Mutations in a minibinder against an S1 motif domain-containing protein

The target, an S1 motif domain-containing protein from a Marinimicrobia bacterium, had the sequence: MPDFNKITNDNIYSNTLITKKIEIPLKHIGANIKEYISHKMSQQMEGKCSVEGYIKPNTINIITYSSGLIHNNKIIFDVTFECLICFPVENMLIKCVVKNITKAGIRAELPETPTPLVAFLARDHHYKNNEYFSTVKENDEINVKIIGQRFELNDTSISVIGEIIAPEKQRKNKNKKPKLIID

The starting design, a 71-residue helical minibinder, had the sequence: QEFRRLTEADESFASFFELLVRLVRSKMAGGSDKDEVADAFEFLAEFAGPPSYLRERVREIRREFEEFLAQ

The two are predicted to dock like this:
């Protein structure tokens, strides 16, 4: 059972080893090819989603790259690098900041800039927490349990649908059964 | 071709999207304040995200919103 006092975002990134293909025009081949490869990898992938998840900016570290395969006026490298990947999973608990509130629900983000994750909390999914859900204001810090996630290649963040977790004071009242009011 | 996670077909995501569409359309039909409609549409657009299987639906609603603004 997760402890509310222990909900942090320290575990949202994993160090991951990835291999991807990159094409470089032959005119750029020279003594500084490793630096050129590094720059291209960062431009193409940092701050964006790949198959593995969201790649945190400024965390790509190239380990090795293949000998090139020449095709026309380009050379193709297989580049192996490590980076920090955000890939949220079901039931993960995260701490978010509220950005928008509508009658449909709440949109919140991890407080990191740029944010790796945008959370959507549907009002219709908060039947049991409706009172707490309705008290939330913009810029509030909230705890969110992840229900599901979605992202596509080159998205600049991962979208999640989540459930708001009420503060411990309200949870203590709910744990003390029976209450006079049943939702 | 775009990578698509299996969760894109998740019933929760589809249901929430349709709720947002109804919210935006209801506000436009009721003559709500333009800023209020814009807030609802931005929420919809952020949820749908680009690119997505919802791209054509968002374009449709955007077109309706632009017509509403021109009134």
């Amino acid at each position: 059972m997760p402890d509310f006092n222990k909900i942090t975002n320290d575990n949202i990134y994993s160090n991951t080893l990835i291999t991807k293909k990159i094409e470089i025009p032959l005119k750029h081949i020279g003594a500084n090819i490793k630096e050129y490869i590094s720059h291209k990898m960062s431009q193409q992938m940092e701050g964006k989603c790949s198959v593995e998840g969201y790649i945190k900016p400024n965390t790509i570290n190239i380990i090795t790259y293949s000998s090139g395969l020449i095709h026309n006026n380009k050379i193709i490298f297989d580049v192996t690098f490590e980076c920090l990947i955000c890939f949220p999973v079901e039931n993960m608990l995260i701490k978010c900041v509220v950005k928008n509130i509508t009658k449909a629900g709440i949109r919140a983000e991890l407080p990191e800039t740029p944010t790796p994750l945008v959370a959507f909390l549907a009002r219709d999914h908060h039947y049991k927490n409706n009172e707490y859900f309705s008290t939330v204001k913009e810029n509030d810090e909230i705890n969110v349990k992840i229900i599901g996630q979605r992202f596509e290649l080159n998205d600049t963040s991962i979208s999640v649908i989540g459930e708001i977790i009420a503060p411990e004071k309200q949870r203590k009242n709910k744990n003390k059964k029976p209450k006079l009011i049943i939702d | 071709q775009e990578f698509r996670r299996l969760t894109e077909a998740d019933e929760s995501f589809a249901s929430f999207f349709e709720l947002l569409v109804r919210l935006v359309r209801s506000k436009m039909a009721g003559g709500s304040d333009k800023d209020e409609v814009a807030d609802a549409f931005e929420f919809l657009a952020e949820f749908a995200g680009p690119p997505s299987y919802l791209r054509e639906r968002v374009r449709e609603i955007r077109r309706e919103f632009e017509e509403f603004l021109a009134q």

The target site lay mostly on strands, which carried Thr102, Gly105, Arg107, Val118, Phe120 to Ala122, Ile147 to Arg150 and Ser159 to Ile161. Loops supplied Lys103, Ala104, Glu152 and Asp155, and helical structure supplied Asp124 and His125. All structures and binding changes reported here were predicted computationally, not observed. Each round mutated the incumbent, the best binder so far, and was compared with it.

Round 1 introduced D10E in the binder's helix 1. The starting design could not be placed reliably on the target, so Asp10 had no assignable contacts. The binder with D10E was predicted to roughly match the incumbent and was not kept. Lengthening the side chain while keeping its charge left the pose unresolved.

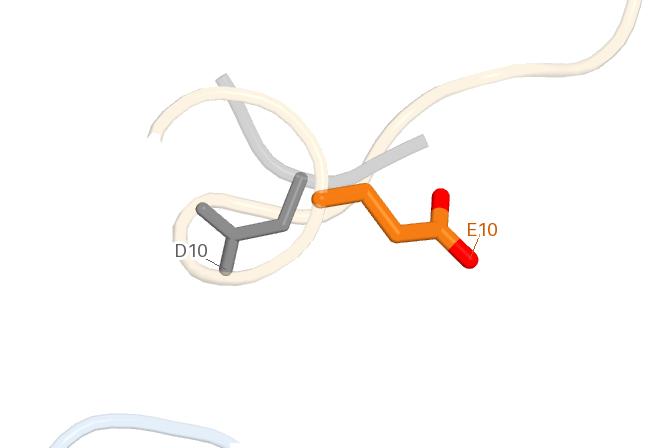
D10E has no target residue near enough to draw; close-ups show the old side chain in gray, the new in orange and target residues in blue. These views use one predicted model apiece and draw its polar contacts as dashes; the text counts only contacts that most of the models share.

Round 2 tested F13L, exchanging a helix 1 aromatic ring of unknown contacts for a smaller aliphatic group. The mutation was predicted to weaken the interaction and was dropped. No dependable pose emerged, though the result suggested that hydrophobicity alone was insufficient here.

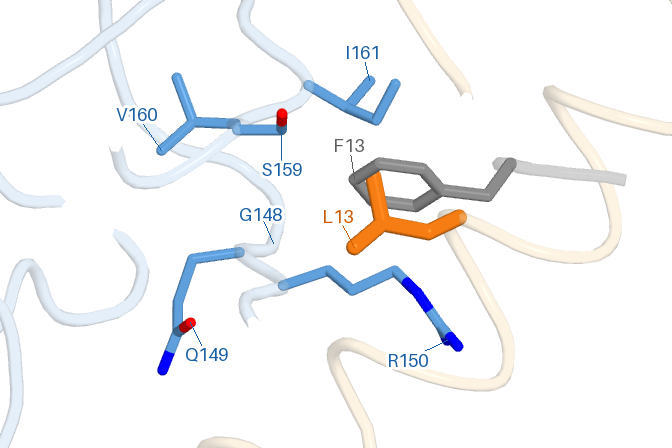
F13L is shown with target Gly148 to Arg150 and Ser159 to Ile161.

Round 3 replaced the same phenylalanine with a small polar residue, F13S. The variant was classed as lowering predicted affinity and was discarded. Its placement was also uncertain, but both substitutions pointed to a use for the ring.

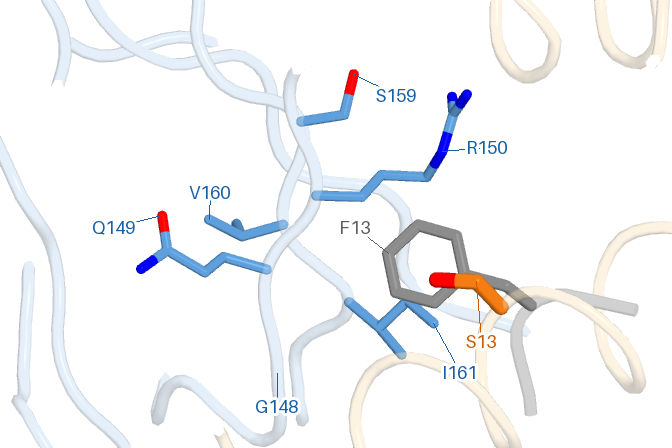
F13S is shown with target Gly148 to Arg150 and Ser159 to Ile161.

Round 4 combined F16M+F47Y, in helices 1 and 2, where neither phenylalanine had known contacts. This binder was predicted to underperform the incumbent and was set aside. Without a settled pose or single mutants, the loss could not be assigned to either the flexible methionine or the added hydroxyl.

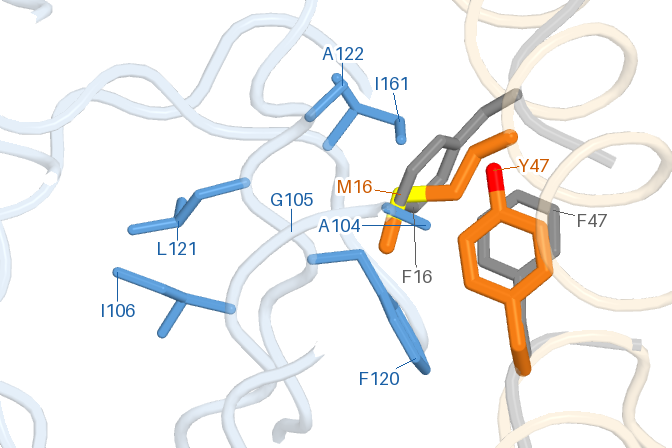
F16M+F47Y is shown with target Ala104 to Ile106, Phe120 to Ala122 and Ile161.

Round 5 made L19A+F43L, shrinking hydrophobic residues in helices 1 and 2 of the still unplaced binder. The pair greatly strengthened the predicted interaction, and the variant became the incumbent. It had a defined pose, with Ala19 grazing target Ala104 and Leu43 lying against target Arg107. Removing bulk may have let the helices settle onto the strands, although neither mutation could be credited separately.

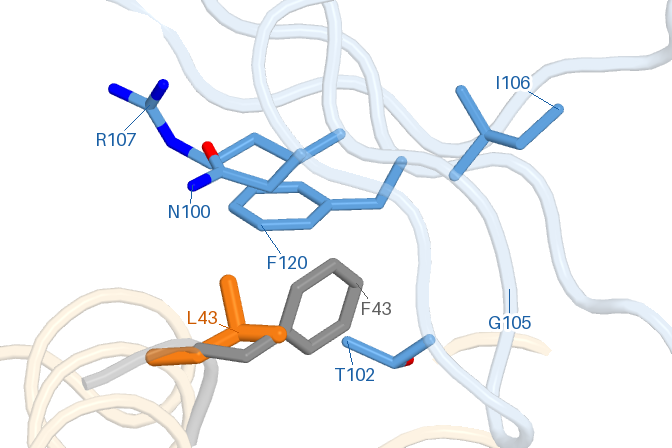
F43L is shown with target Asn100, Thr102, Gly105 to Arg107 and Phe120.

Round 6 introduced P51A in the loop after helix 2, where Pro51 had no persistent contact with the target. The variant was classed as affinity-enhancing in the model and was carried forward. Ala51 only brushed target Arg150 and Glu152, but binder Phe47 and Pro50 now packed against Arg150, and the Ser52 backbone hydrogen-bonded to Glu152. Removing proline's backbone constraint probably helped the neighbouring residues reach the target.

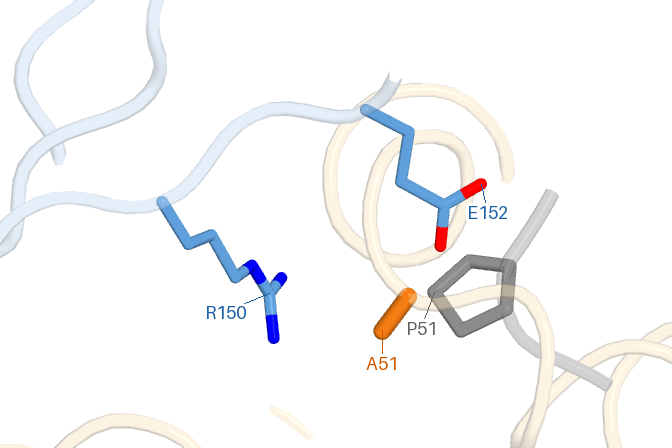
P51A is shown with target Arg150 and Glu152.

Round 7 tested E46Q in helix 2, where Glu46 packed against target Arg107 and formed a salt bridge with it. The binder with E46Q was predicted to fall far short of the incumbent and was rejected. Gln46 kept the packing but offered only a hydrogen bond. Binder Phe13 and Leu43 gained contacts with target Ser159 and Thr102, respectively, while Pro50 left Arg150. Because glutamine nearly preserves glutamate's shape, the missing negative charge was the likely cause.

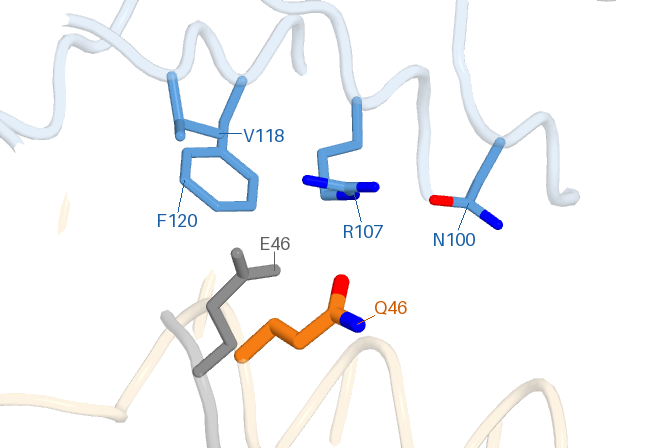
E46Q is shown with target Asn100, Arg107, Val118 and Phe120.

Round 8 made F16E in helix 1, where Phe16 rested on target Ala104, Phe120, Ala122 and Ile161. The mutation sharply weakened the modelled interaction and was not retained. The binder could no longer be placed with confidence. A carboxylate on this nonpolar patch would probably shed water without finding a compensating partner, while also forfeiting the ring's packing.

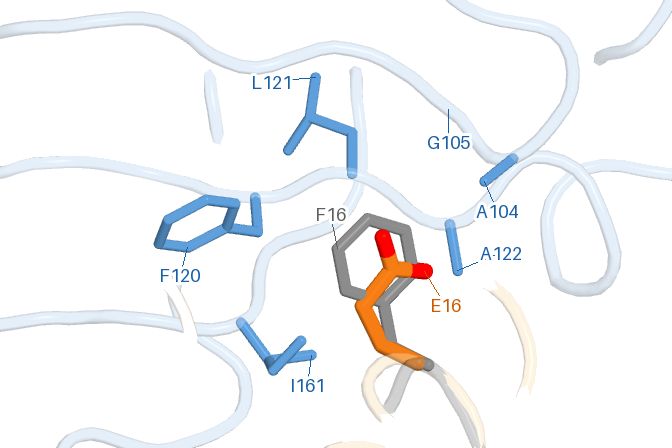
F16E, laid onto the earlier design's pose, is shown with target Ala104, Gly105, Phe120 to Ala122 and Ile161.

Round 9 introduced L23T further along helix 1, where Leu23 packed against target Thr102. The variant was classed as strongly lowering predicted affinity and was dropped. Thr23 made only glancing contact with target Lys103 and Ala104, and binder Pro50 lost its contact with Arg150. Threonine was presumably too short to replace leucine, and its branching near the backbone also suits helices less well.

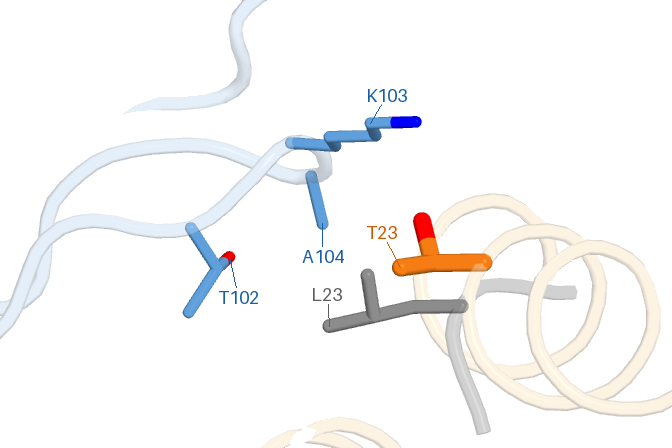
L23T is shown with target Thr102, Lys103 and Ala104.

Round 10 tested A9N in helix 1, where Ala9 sat against target Ile147. This binder was predicted to underperform the incumbent, which stayed in place. Asn9 hydrogen-bonded to the Ile147 backbone, binder Phe3 reached target Leu153, and binder Tyr53 hydrogen-bonded to Arg150. However, the contacts that Phe47, Pro50 and Ser52 had gained in round 6 disappeared. The larger polar side chain may have shifted the binder at a cost exceeding these gains.

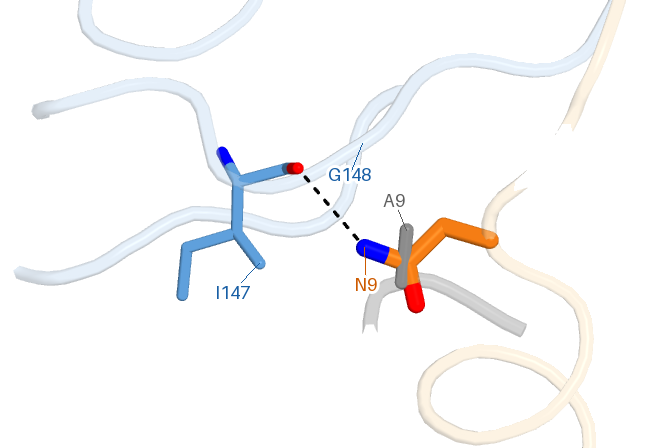
A9N is shown with target Ile147 and Gly148.

Round 11 combined F13Y+E46K. Phe13 lay against target Gly148, Gln149, Arg150, Val160 and Ile161, and Glu46 was paired with Arg107. Together the mutations were predicted to weaken the interaction greatly, and they were discarded. No reliable pose remained. Repulsion between Lys46 and Arg107 would fit round 7, but this variant alone could not separate it from the tyrosine's effect.

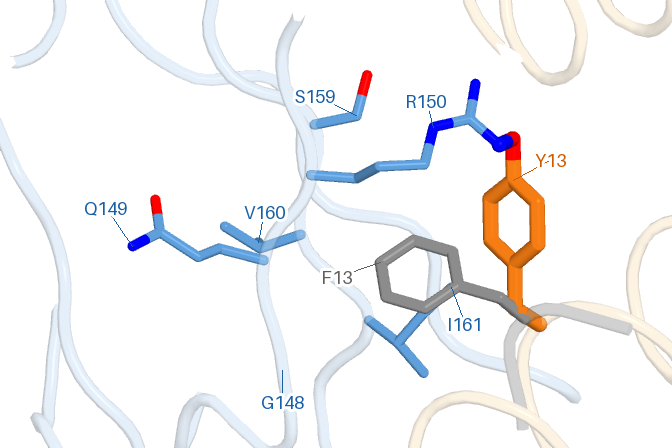
F13Y is shown with target Gly148 to Arg150 and Ser159 to Ile161.

Round 12 made F13Y alone, adding a hydroxyl to the ring that lay between those target strands. The variant was classed as affinity-lowering in the model and was not kept. Tyr13 hydrogen-bonded to the backbone of target Gly148, Arg150, Ser159 and Ile161, and still packed against Arg150 and Ile161. Binder Tyr53 gained a hydrogen bond to Arg150, while Phe47 stopped packing there. The new bonds apparently did not repay burying the hydroxyl and losing close packing. The milder loss implied that E46K had added to the decline in round 11.

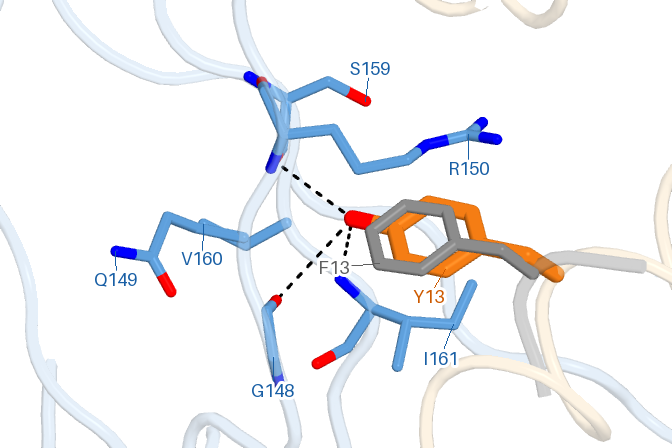
The single mutation F13Y is shown with target Gly148 to Arg150 and Ser159 to Ile161.

Round 13 introduced L20F in helix 1, where Leu20 packed against target Ala104. The binder with L20F was predicted to perform far below the incumbent and was rejected. It had no dependable pose, possibly because the rigid ring was too bulky for the space leucine had filled.

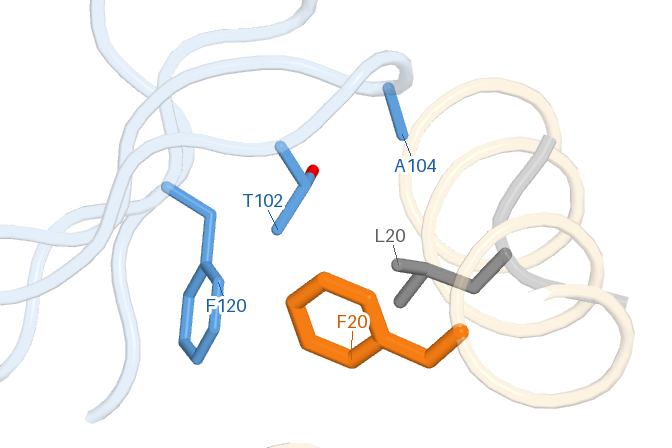
L20F is shown with target Thr102, Ala104 and Phe120.

Round 14 tested L20N, replacing the same leucine beside target Ala104 with a polar residue of similar size. The mutation greatly weakened the predicted interaction and was dropped. The pose again became uncertain. Together with round 13, this suggested a need for both leucine's shape and its nonpolar character, whether for the interface or for the binder's own fold.

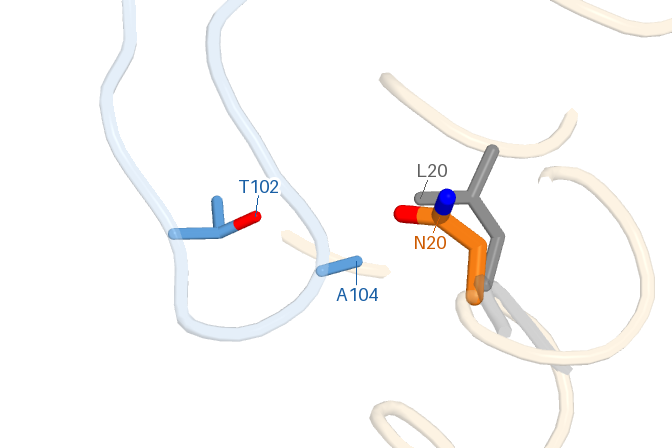
L20N, laid onto the earlier design's pose, is shown with target Thr102 and Ala104.

Round 15 made S12L in helix 1, where Ser12 only skimmed target His125, Ile147 and Ile161. The variant was classed as enhancing predicted affinity and became the incumbent. Leu12 packed against those same residues, probably filling a largely nonpolar space that serine had left open. This apparently outweighed the loss of binder contacts from Phe47 to Ile161, Pro50 to Arg150 and Ser52 to Glu152.

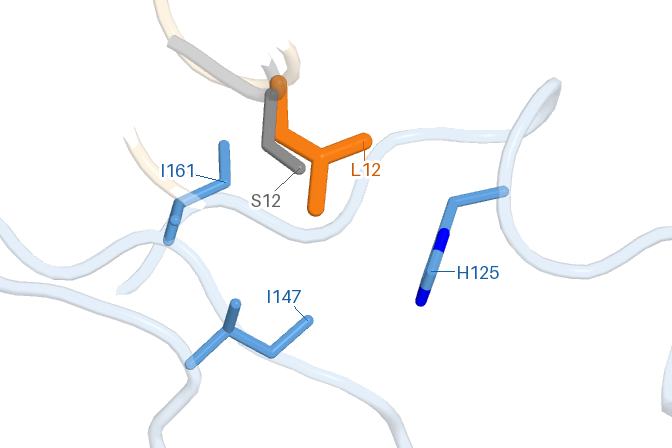
S12L is shown with target His125, Ile147 and Ile161.

Round 16 combined F13D+E46F. Phe13 packed against target Gly148, Gln149, Arg150 and Ile161, and Glu46 still formed its salt bridge with Arg107. This binder was predicted to underperform the incumbent by a wide margin and was discarded. It could not be placed reliably. Losing the ring at position 13 and the charge at position 46 had each been unfavourable earlier, but their shares here were unresolved.

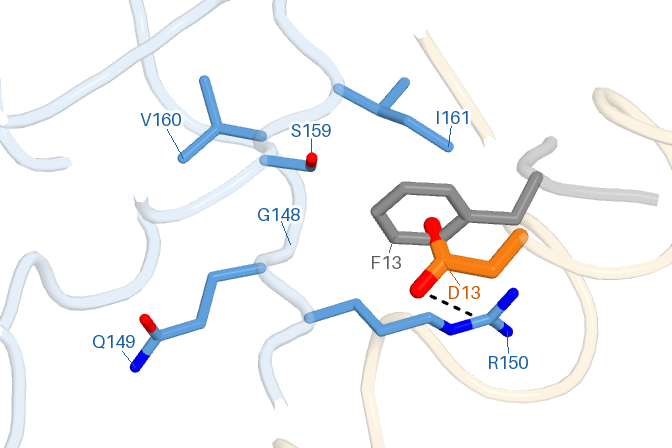
F13D is shown with target Gly148 to Arg150 and Ser159 to Ile161.

The best design overall carried S12L+L19A+F43L+P51A. It had a confidently modelled interface and was predicted to bind far better than the start. Its sequence was: QEFRRLTEADELFASFFEALVRLVRSKMAGGSDKDEVADAFELLAEFAGPASYLRERVREIRREFEEFLAQ

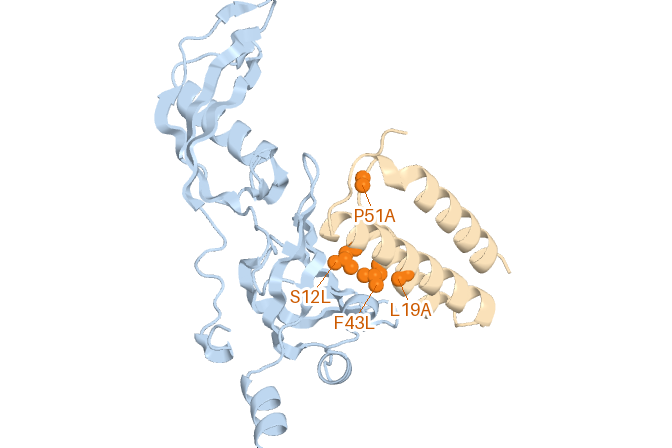
The final complex is shown with the target in pale blue, the binder in pale orange and side chains differing from the start as orange spheres.

The predictions favored a mainly nonpolar face on binder helix 1. Its centre was Phe13 against target Gly148 to Arg150 and Ile161, Phe16 on Ala104, Phe120, Ala122 and Ile161, and Leu12 against His125, Ile147 and Ile161. These were flanked by a small Ala9 on Ile147 and by leucines at positions 20 and 23, on Ala104 and Thr102. In helix 2, the predictions favored an acidic residue at position 46 to pair with target Arg107. They also preferred the smaller Ala19 and Leu43, tested only together, and alanine over proline at loop position 51.

Other contacts in the final model were not tested individually. Binder Glu8 packed on target Ile147, Arg22 formed a salt bridge with Asp124, and Pro50 rested on Asp155. Binder Phe47 packed on Phe120 and Arg150, and both its backbone and Tyr53 hydrogen-bonded to Arg150.

The predictions disfavored polar replacements at binder positions 9, 16, 20 and 23, an aromatic ring at 20, every tested substitute for Phe13, and loss of the negative charge at 46. At positions 9 and 13, they preferred close nonpolar packing even when a substitute offered new hydrogen bonds.